Q: What chemical problem does this site on FadM, a bacterial long-chain acyl-CoA thioesterase, pose?

A: The site combines a strand, helices and both chain ends. A binder has to cover nonpolar side chains there while giving hydrogen-bond partners to any polar groups it takes away from water. All binding effects here, like the structures, come from a prediction model, not from experiment.

Q: The target sequence is: MKHVIQLTVRPYECDSYGHVNHAVYVNYLEHARMQFLHAVGFDYKGLIAAGFFTVIARLELAYRQPAYADDELTIETEAGEPRRVGGAFQQVIRRGEDVIAEATVHWCVVNAKGRPTRPPAGFDLRGLLK

The starting minibinder, 77 residues long, is: SRALRALLRVVRKNPDQDLHVKLVQRGDRVRVRVRFEDGSYVEDEIPASERRAFERGARAINRANPGVTLRITFRKQ

The two are predicted to dock like this:
């Protein structure tokens, strides 16, 4: 299942060369993932209340083309294959048909002691996202 | 089905929202797109053989969740 959001690049998100700052792409990706989880009904607040949370273990980001102020971007988010204690998101940032950036975001669930763990019953994304 | 379970979860998490469920068939596959009021959407594919069962299930979800309006459209290409 693929989730798609849209946004418009704001001028203050760009560096002195007129390009979107490289770190701003990470914020776009995070926003899109949060919107995806909300849209599919993942109970993130319930996970936290149960004493668990998620961390990003690894981010792989390829910059294909620059983005500029006032560009209309789409951010595609898709859950990859689940793993024992986490998973991955595949994300693509586009301007029309042009690929601006591509990412793989590896996440895991951690317990209150910060150790990776399987999510508790009812918080498994595998059944929700496949 | 997976797509129908996903739709149910979306509906339950987005009370009082109008959703547009658009089905587009190409050959033996149907693309299912669920658009939210903010213009974002979720998208998946199902076999064409499952289309009518999906539509029946989506109408049943709508009846059981009266705070949400599901508009369902189908197009064959």
């Amino acid at each position: 299942m693929k989730h798609v959001i849209q946004l418009t690049v704001r001028p203050y998100e760009c560096d002195s060369y007129g390009h979107v700052n490289h770190a701003v792409y990470v914020n776009y990706l995070e926003h899109a993932r949060m919107q995806f989880l909300h849209a599919v009904g993942f109970d993130y607040k319930g996970l936290i209340a149960a004493g668990f949370f998620t961390v990003i273990a690894r981010l792989e980001l390829a910059y294909r083309q620059p983005a500029y102020a006032d560009d209309e971007l789409t951010i595609e988010t898709e859950a990859g294959e689940p793993r024992r204690v986490g998973g991955a998101f595949q994300q693509v940032i586009r301007r029309g048909e042009d690929v601006i950036a591509e990412a793989t975001v590896h996440w895991c669930v951690v317990n209150a002691k910060g150790r990776p763990t399987r999510p508790p019953a009812g918080f498994d994304l595998r059944g929700l996202l496949k | 089905s997976r797509a129908l379970r996903a739709l149910l979860r979306v509906v339950r998490k987005n009370p009082d929202q109008d959703l547009h469920v658009k089905l587009v068939q190409r050959g033996d596959r149907v693309r299912v797109r669920v658009r939210f009021e903010d213009g974002s959407y979720v998208e998946d594919e199902i076999p064409a053989s499952e289309r009518r069962a999906f539509e029946r299930g989506a109408r049943a979800i709508n009846r059981a969740n009266p705070g949400v309006t599901l508009r369902i459209t189908f197009r064959k290409q």

What happens with V10M, D38P, Y41F and E43Q in the binder?

A: The mutant scores below the starting design, which remains the current lead. Neither is placed reliably on the target, so contacts cannot explain the difference.

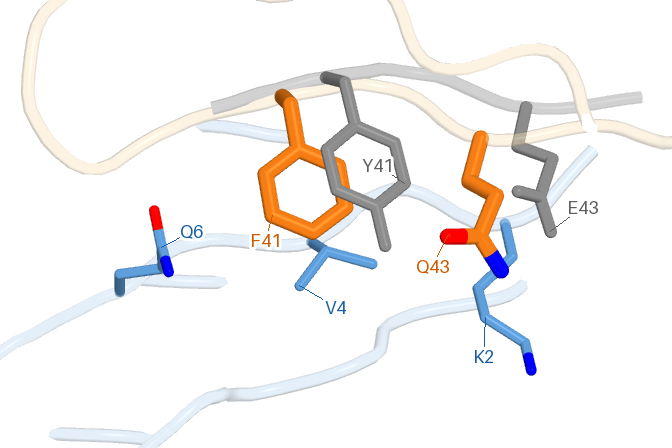
Y41F and E43Q near target Lys2, Val4 and Gln6, with old side chains gray, new ones orange and target residues blue. Dashes in these pictures mark polar contacts in a single prediction; the discussion ignores those that don't recur across predictions.

Q: What about S40W, in the third strand?

A: It is computed to be unfavorable and is dropped. Tryptophan offers much more nonpolar surface than serine, but the binding geometry stays uncertain with either.

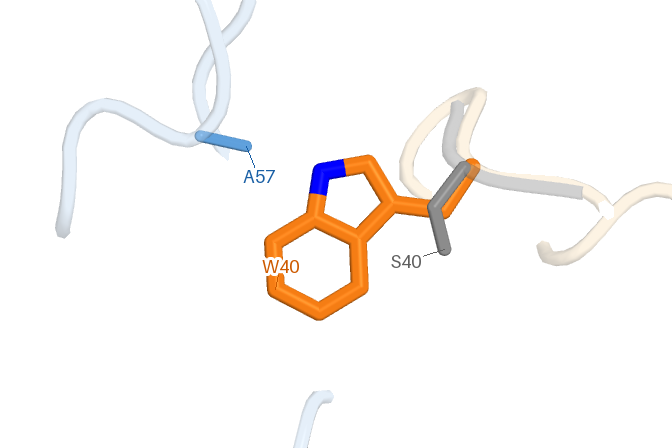
S40W near target Ala57, with the old binder laid onto the new pose.

Q: And N62R, in the second helix?

A: Predicted affinity rises sharply, and this mutant becomes the current lead. The binder now has a well-defined position, yet its Arg62 makes no lasting contact with the target. The benefit may be indirect, perhaps because arginine suits a helix better than asparagine does.

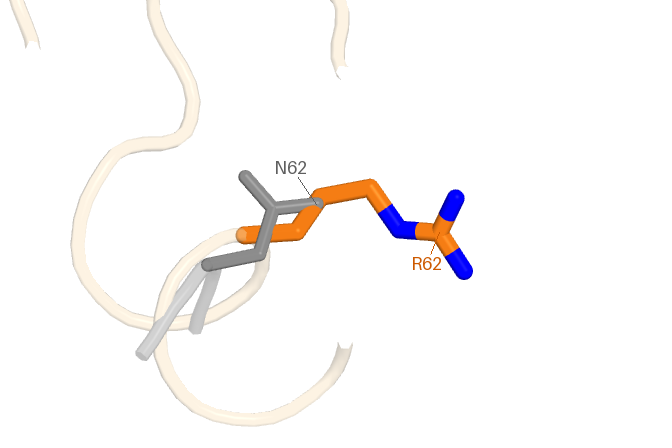
N62R, with no target residue close enough to be drawn.

Q: With Arg62 in place, what does F36M do in the second strand?

A: It is predicted to diminish binding greatly. Binder Phe36 rests against target Ala39, and with methionine the binder has no dependable placement. This lead may rely on the rigid ring to support its interface, and phenylalanine stays.

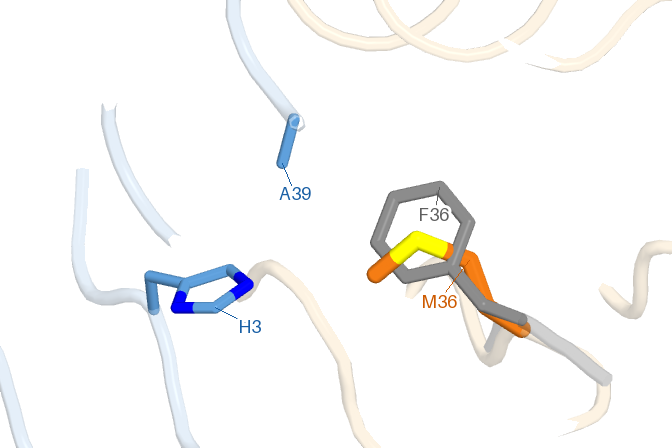
F36M with target His3 and Ala39.

Q: Suppose F36M comes with L4M, A6L and R9Y in the first helix?

A: That mutant is far inferior by the score. In the current lead, binder Ala6 touches target Leu129, while binder Arg9 lies against Leu128 and hydrogen-bonds to the target backbone at Leu128 and Lys130. Binder Leu4 has no stable partner. The mutant cannot be placed with confidence, and since F36M alone does that too, the helix changes cannot be judged separately.

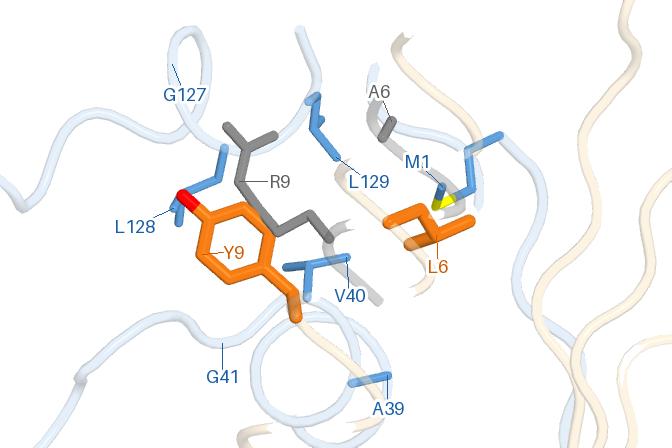
R9Y and A6L laid onto the earlier pose, near target Met1, Val40, Leu128 and Leu129.

Q: How does the loop change D38N fare?

A: It is predicted to boost binding and is carried forward. Binder Asp38 has no persistent contact, whereas Asn38 hydrogen-bonds to target Gln35. An amide can donate as well as accept hydrogen bonds, which plausibly makes it the better partner for glutamine. The gain comes despite a lost contact between binder Arg5 and target Lys130.

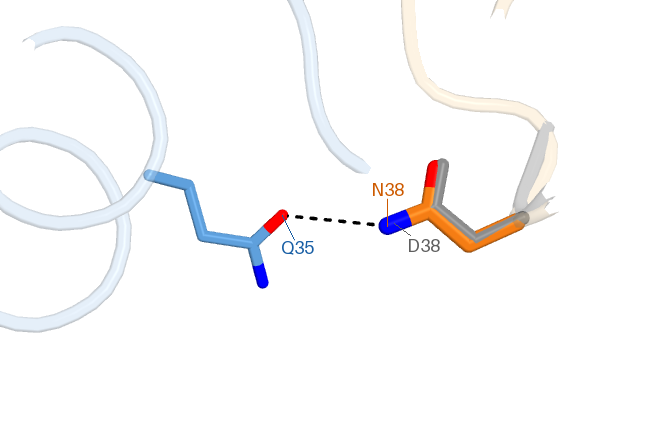
D38N with target Gln35.

Q: What comes of L4F, R9N, A53D and V68R together?

A: The mutant is superior by the score, so all four join the current lead. Binder Arg9, which by now bonds to the target backbone at Val40 and leans on Leu128, gives way to an asparagine that bonds to the backbones of both. The other three positions make no consistent contact before or after, and binder Leu7 eases off target Met1. The asparagine bridge is a reasonable explanation, but its contribution is not isolated.

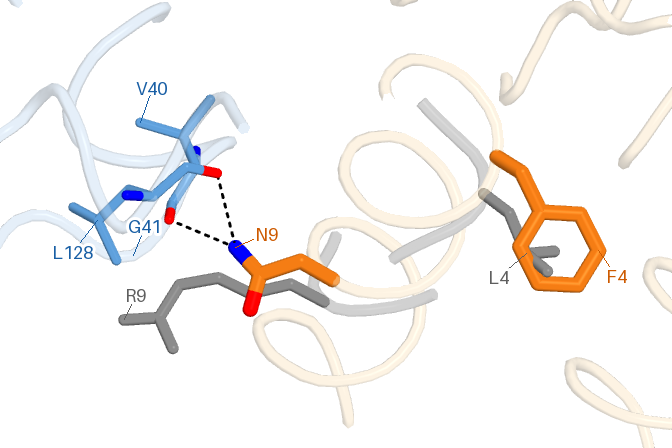
R9N and L4F with target Val40, Gly41 and Leu128.

Q: What about R2W, R5Y, N14L and V42H?

A: Predicted affinity falls steeply, and none is kept. Binder Trp2 and Tyr5 pack and hydrogen-bond at the target's C-terminal end, which the arginines only graze. Binder His42 keeps valine's contacts with target Met1 and His3 and adds bonds to His3 and the Ala39 backbone.

However, binder Leu14 trades asparagine's bond to that same backbone for contact with target His38. Binder Val10 also leaves target Met1, Asp44 loses its bond to Met1, and Lys13 leaves target Val40. The new contacts apparently do not make up for the old.

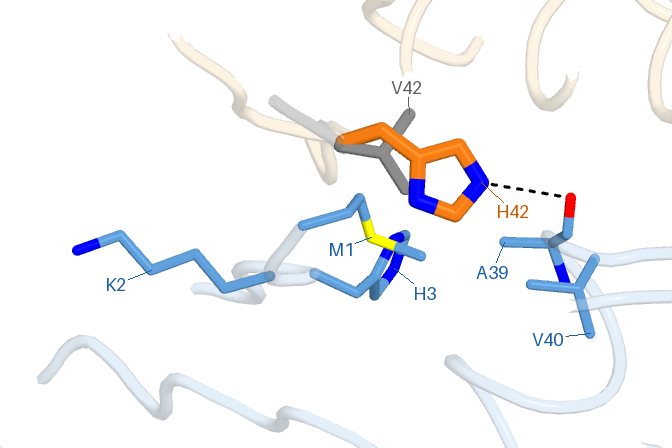
V42H with target Met1, His3 and Ala39.

Q: What does F36M alone do in the current lead?

A: It scores about level, so phenylalanine is retained. Either side chain sits against target Ala39, and the mutant adds contacts from binder Leu7 to target Met1 and from binder Val10 to Ala39. The same change is very costly in the earlier lead, which suggests that the changes adopted since make the interface less dependent on the ring.

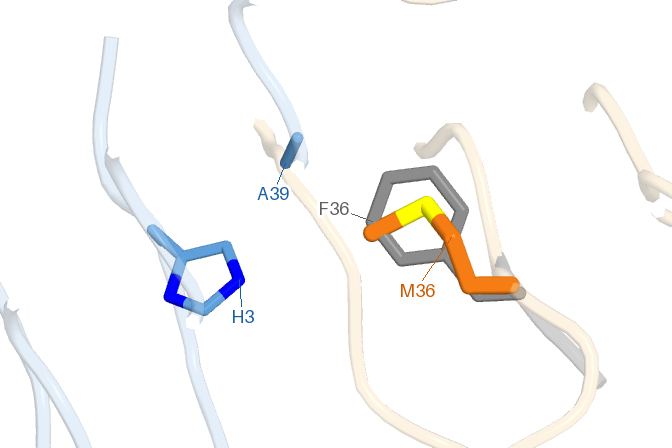
F36M beside target His3 and Ala39.

Q: And V42D, in the third strand?

A: This is computed to be strongly unfavorable. Binder Val42 nestles against target Met1 and His3. Aspartate still touches Met1 and hydrogen-bonds to His3, but the first helix loosens: binder Asn9 loses its bond to target Val40, Val10 leaves target Met1, and Lys13 leaves target Gly41. The new bond probably cannot repay the cost of stripping water from a carboxylate. Valine stays.

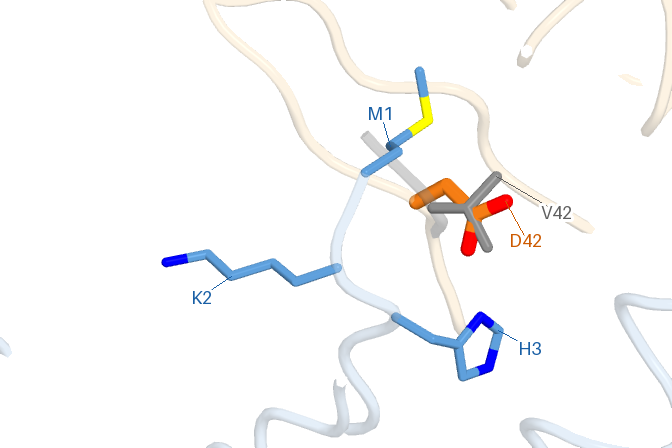
V42D with target Met1, Lys2 and His3.

Q: How about K13Q, Y41Q, V42W and D44M?

A: The mutant scores far below the current lead. Binder Trp42 reaches beyond valine's partners to target Lys2, Phe36, Ala39 and Val40, and the binder shifts. Its Gln41 keeps the backbone pairing with target Val4, Gln13 swaps contact with target Gly41 for a bond to the Leu128 backbone, and Met44 lacks aspartate's bond to target Met1.

The bonds to target Gln35 and Val40 also disappear, and binder Glu43 approaches the like-charged target Glu76. Tryptophan's bulk may be what displaces the binder, though any of the four could contribute.

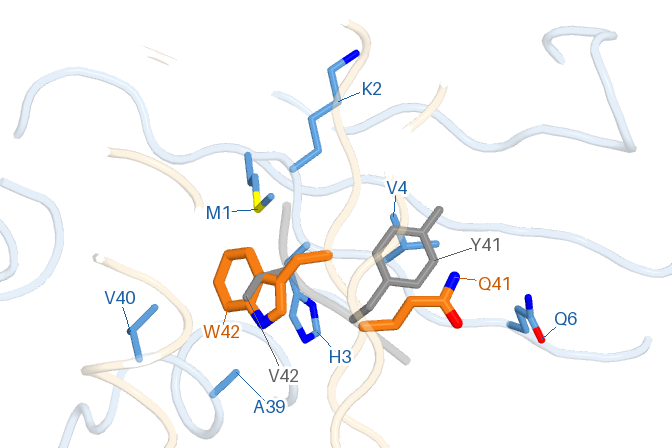
V42W and Y41Q with target Met1, His3, Val4, Ala39 and Val40.

Q: What follows from K13A, N14Q, H20Q and S40A?

A: Predicted affinity is essentially unchanged, and the current lead stands. Binder Gln14 preserves the bond to the target's Ala39 backbone, Ala40 meets target Ile5 as serine does, and position 20 stays out of contact. Binder Ala13 only brushes target Val40 and Gly41, which lysine covers, and Asn9 loses its bond to Val40. A new contact between binder Val10 and target Ala39 may partly compensate.

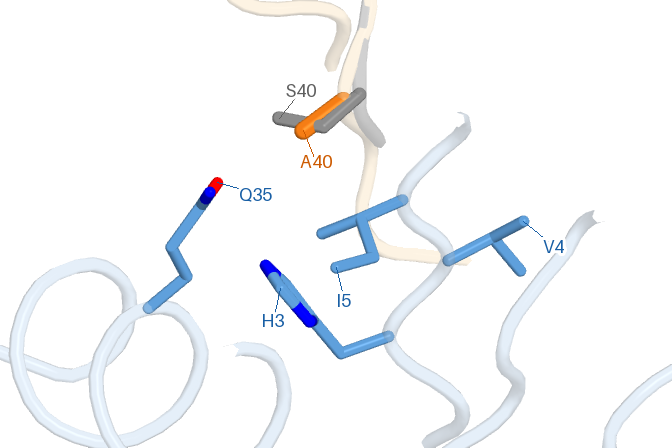
S40A with target His3, Val4, Ile5 and Gln35.

Q: And A6M by itself?

A: It is predicted to diminish binding severely, so alanine stays. Binder Ala6 fits against target Leu129, whereas methionine contacts target Met1 instead. Met1 loses both its packing with binder Val10 and its backbone bond to binder Asp44, and binder Asn9 releases target Val40. The longer side chain seems to crowd a closely fitted junction.

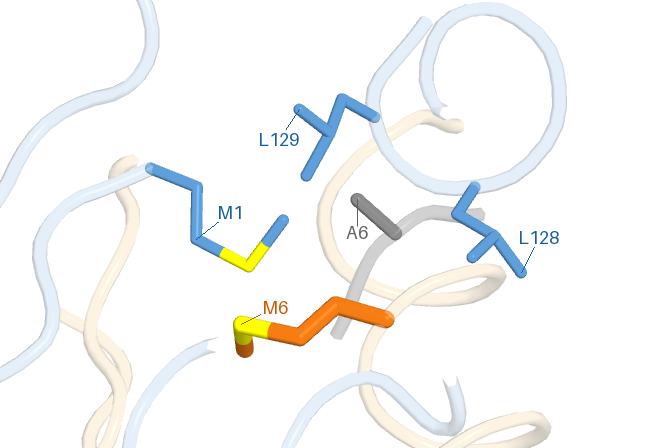
A6M with target Met1, Leu128 and Leu129.

Q: What do L7F, N38H, S40A and Y41F give?

A: They give a mutant far inferior by the score, which is set aside. Binder Phe7 presses on target Met1, which leucine hardly reaches, while Ala40 and Phe41 keep the contacts with target Ile5 and Val4. The visible loss is the bond from binder Asn38 to target Gln35, which histidine does not replace. That agrees with the benefit of D38N, but need not account for the whole drop.

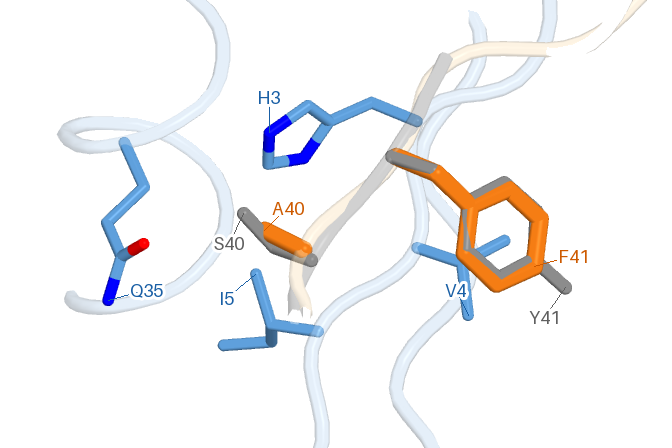
Y41F and S40A with target His3, Val4, Ile5 and Gln35.

Q: What about A6L, N9R, K13A and V42N?

A: Predicted affinity falls, leaving the current lead in place. Binder Leu6, like methionine, turns from target Leu129 to Met1, and the same Val10 packing and Asp44 bond vanish. Binder Asn42 hydrogen-bonds to target His3 in place of packing against it. Binder Arg9 touches target Val40 and Leu128 but bonds to the Gly127 backbone instead of theirs, and Ala13 gives up most of lysine's contact. The pattern echoes the single changes at 6 and 42, although the penalty is smaller.

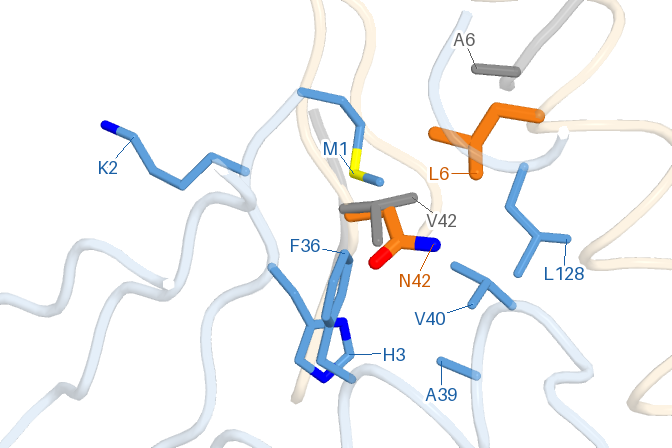
V42N and A6L with target Met1, His3, Val40 and Leu128.

Q: How does the binder take V10R, N14Y, S40K and D44T?

A: The set is computed to be highly unfavorable and is discarded. In the current lead, binder Val10 covers target Met1 and Val40, Ser40 meets target Ile5, and Asn14 and Asp44 bond to the target backbone. The mutant has no trustworthy placement. Long, charged side chains facing nonpolar partners are a possible cause, as is the loss of those bonds.

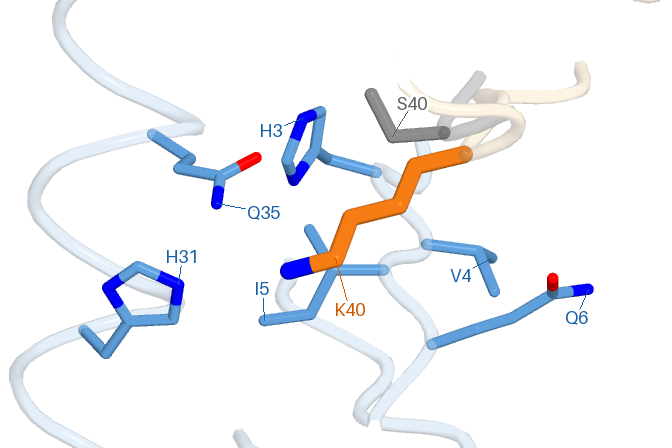
S40K laid onto the earlier pose, near target Ile5, His31 and Gln35.

Q: And R2Y, N14L, V42E and D44V?

A: This mutant scores far below the current lead, with no clear binding geometry. Binder Arg2 only skims target Leu129 and Lys130, so the other changes look more consequential. Leucine and valine side chains cannot bond to the target backbone at Ala39 and Met1 as Asn14 and Asp44 do, and glutamate brings a charge to position 42, where aspartate fares poorly.

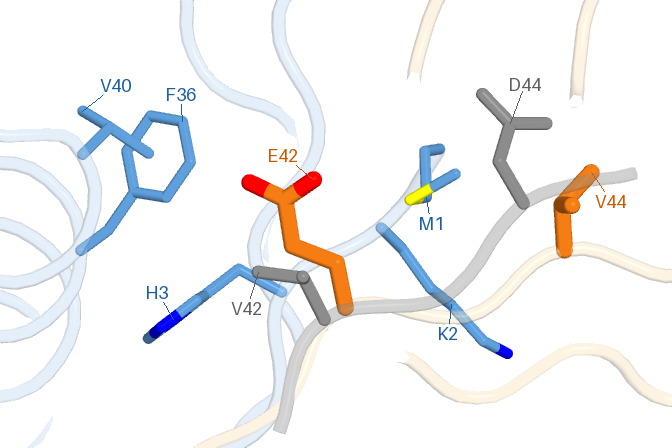
V42E and D44V with target Met1, Lys2, His3, Phe36 and Val40.

Q: What is the effect of R5Q, K13I, S40W and Y41T?

A: Predicted affinity falls a long way, and the changes are not adopted. In the current lead, binder Arg5 grazes target Lys130, Lys13 lies over target Val40 and Gly41, and Ser40 and Tyr41 meet target Ile5 and Val4. Tryptophan may be too large where serine or alanine fits, but the mutant's position is too uncertain to tell.

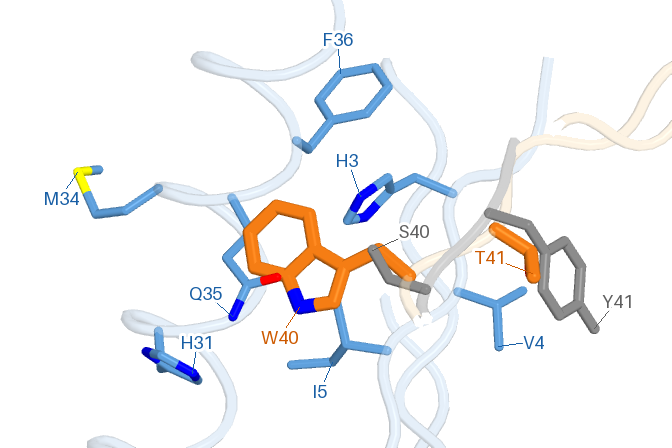
S40W and Y41T laid onto the earlier pose, near target Val4, Ile5 and Gln35.

Q: Which design is best overall?

A: The one carrying L4F, R9N, D38N, A53D, N62R and V68R. It scores far above the start, and its interface is predicted with confidence.

Its sequence is: SRAFRALLNVVRKNPDQDLHVKLVQRGDRVRVRVRFENGSYVEDEIPASERRDFERGARAIRRANPGRTLRITFRKQ

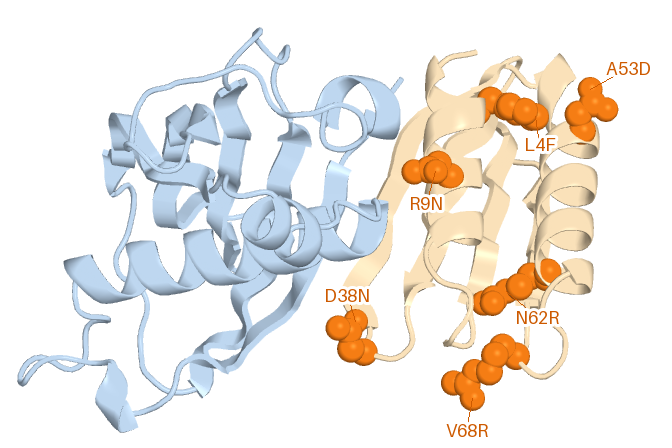
The whole final complex, with the target pale blue, the binder pale orange and side chains that differ from the start as orange spheres.

Q: So what does this target want from a binder?

A: The predictions favor a strand paired with the target's N-terminal strand. Binder Tyr41 and Glu43 make backbone hydrogen bonds with target Val4 and Lys2, and Glu43 adds a salt bridge to that lysine. Alongside them, the model prefers a small residue at binder position 40, against target Ile5, and a compact nonpolar valine at 42, against target Met1 and His3.

On the binder's first helix, it favors a small Ala6 against target Leu129 and a nonpolar Val10 against target Met1 and Val40. Polar side chains surround this packing: binder Asn38 bonds to target Gln35, while Asn9, Asn14 and Asp44 bond to the target backbone. Binder Arg62 helps without steady contact. There is some latitude in the best design, where methionine can replace Phe36, and alanine at 13 with glutamine at 14 is tolerated in one combination.

The predictions argue against bulk at position 6 and against charge at 42. Less directly, since the evidence comes from combined changes, they also disfavor other polar or large residues at 42, large ones at 40, and giving up the hydrogen bonds at 14, 38 and 44. Extra contacts are not expected to help when they displace the ones that hold the helix and strand against the target.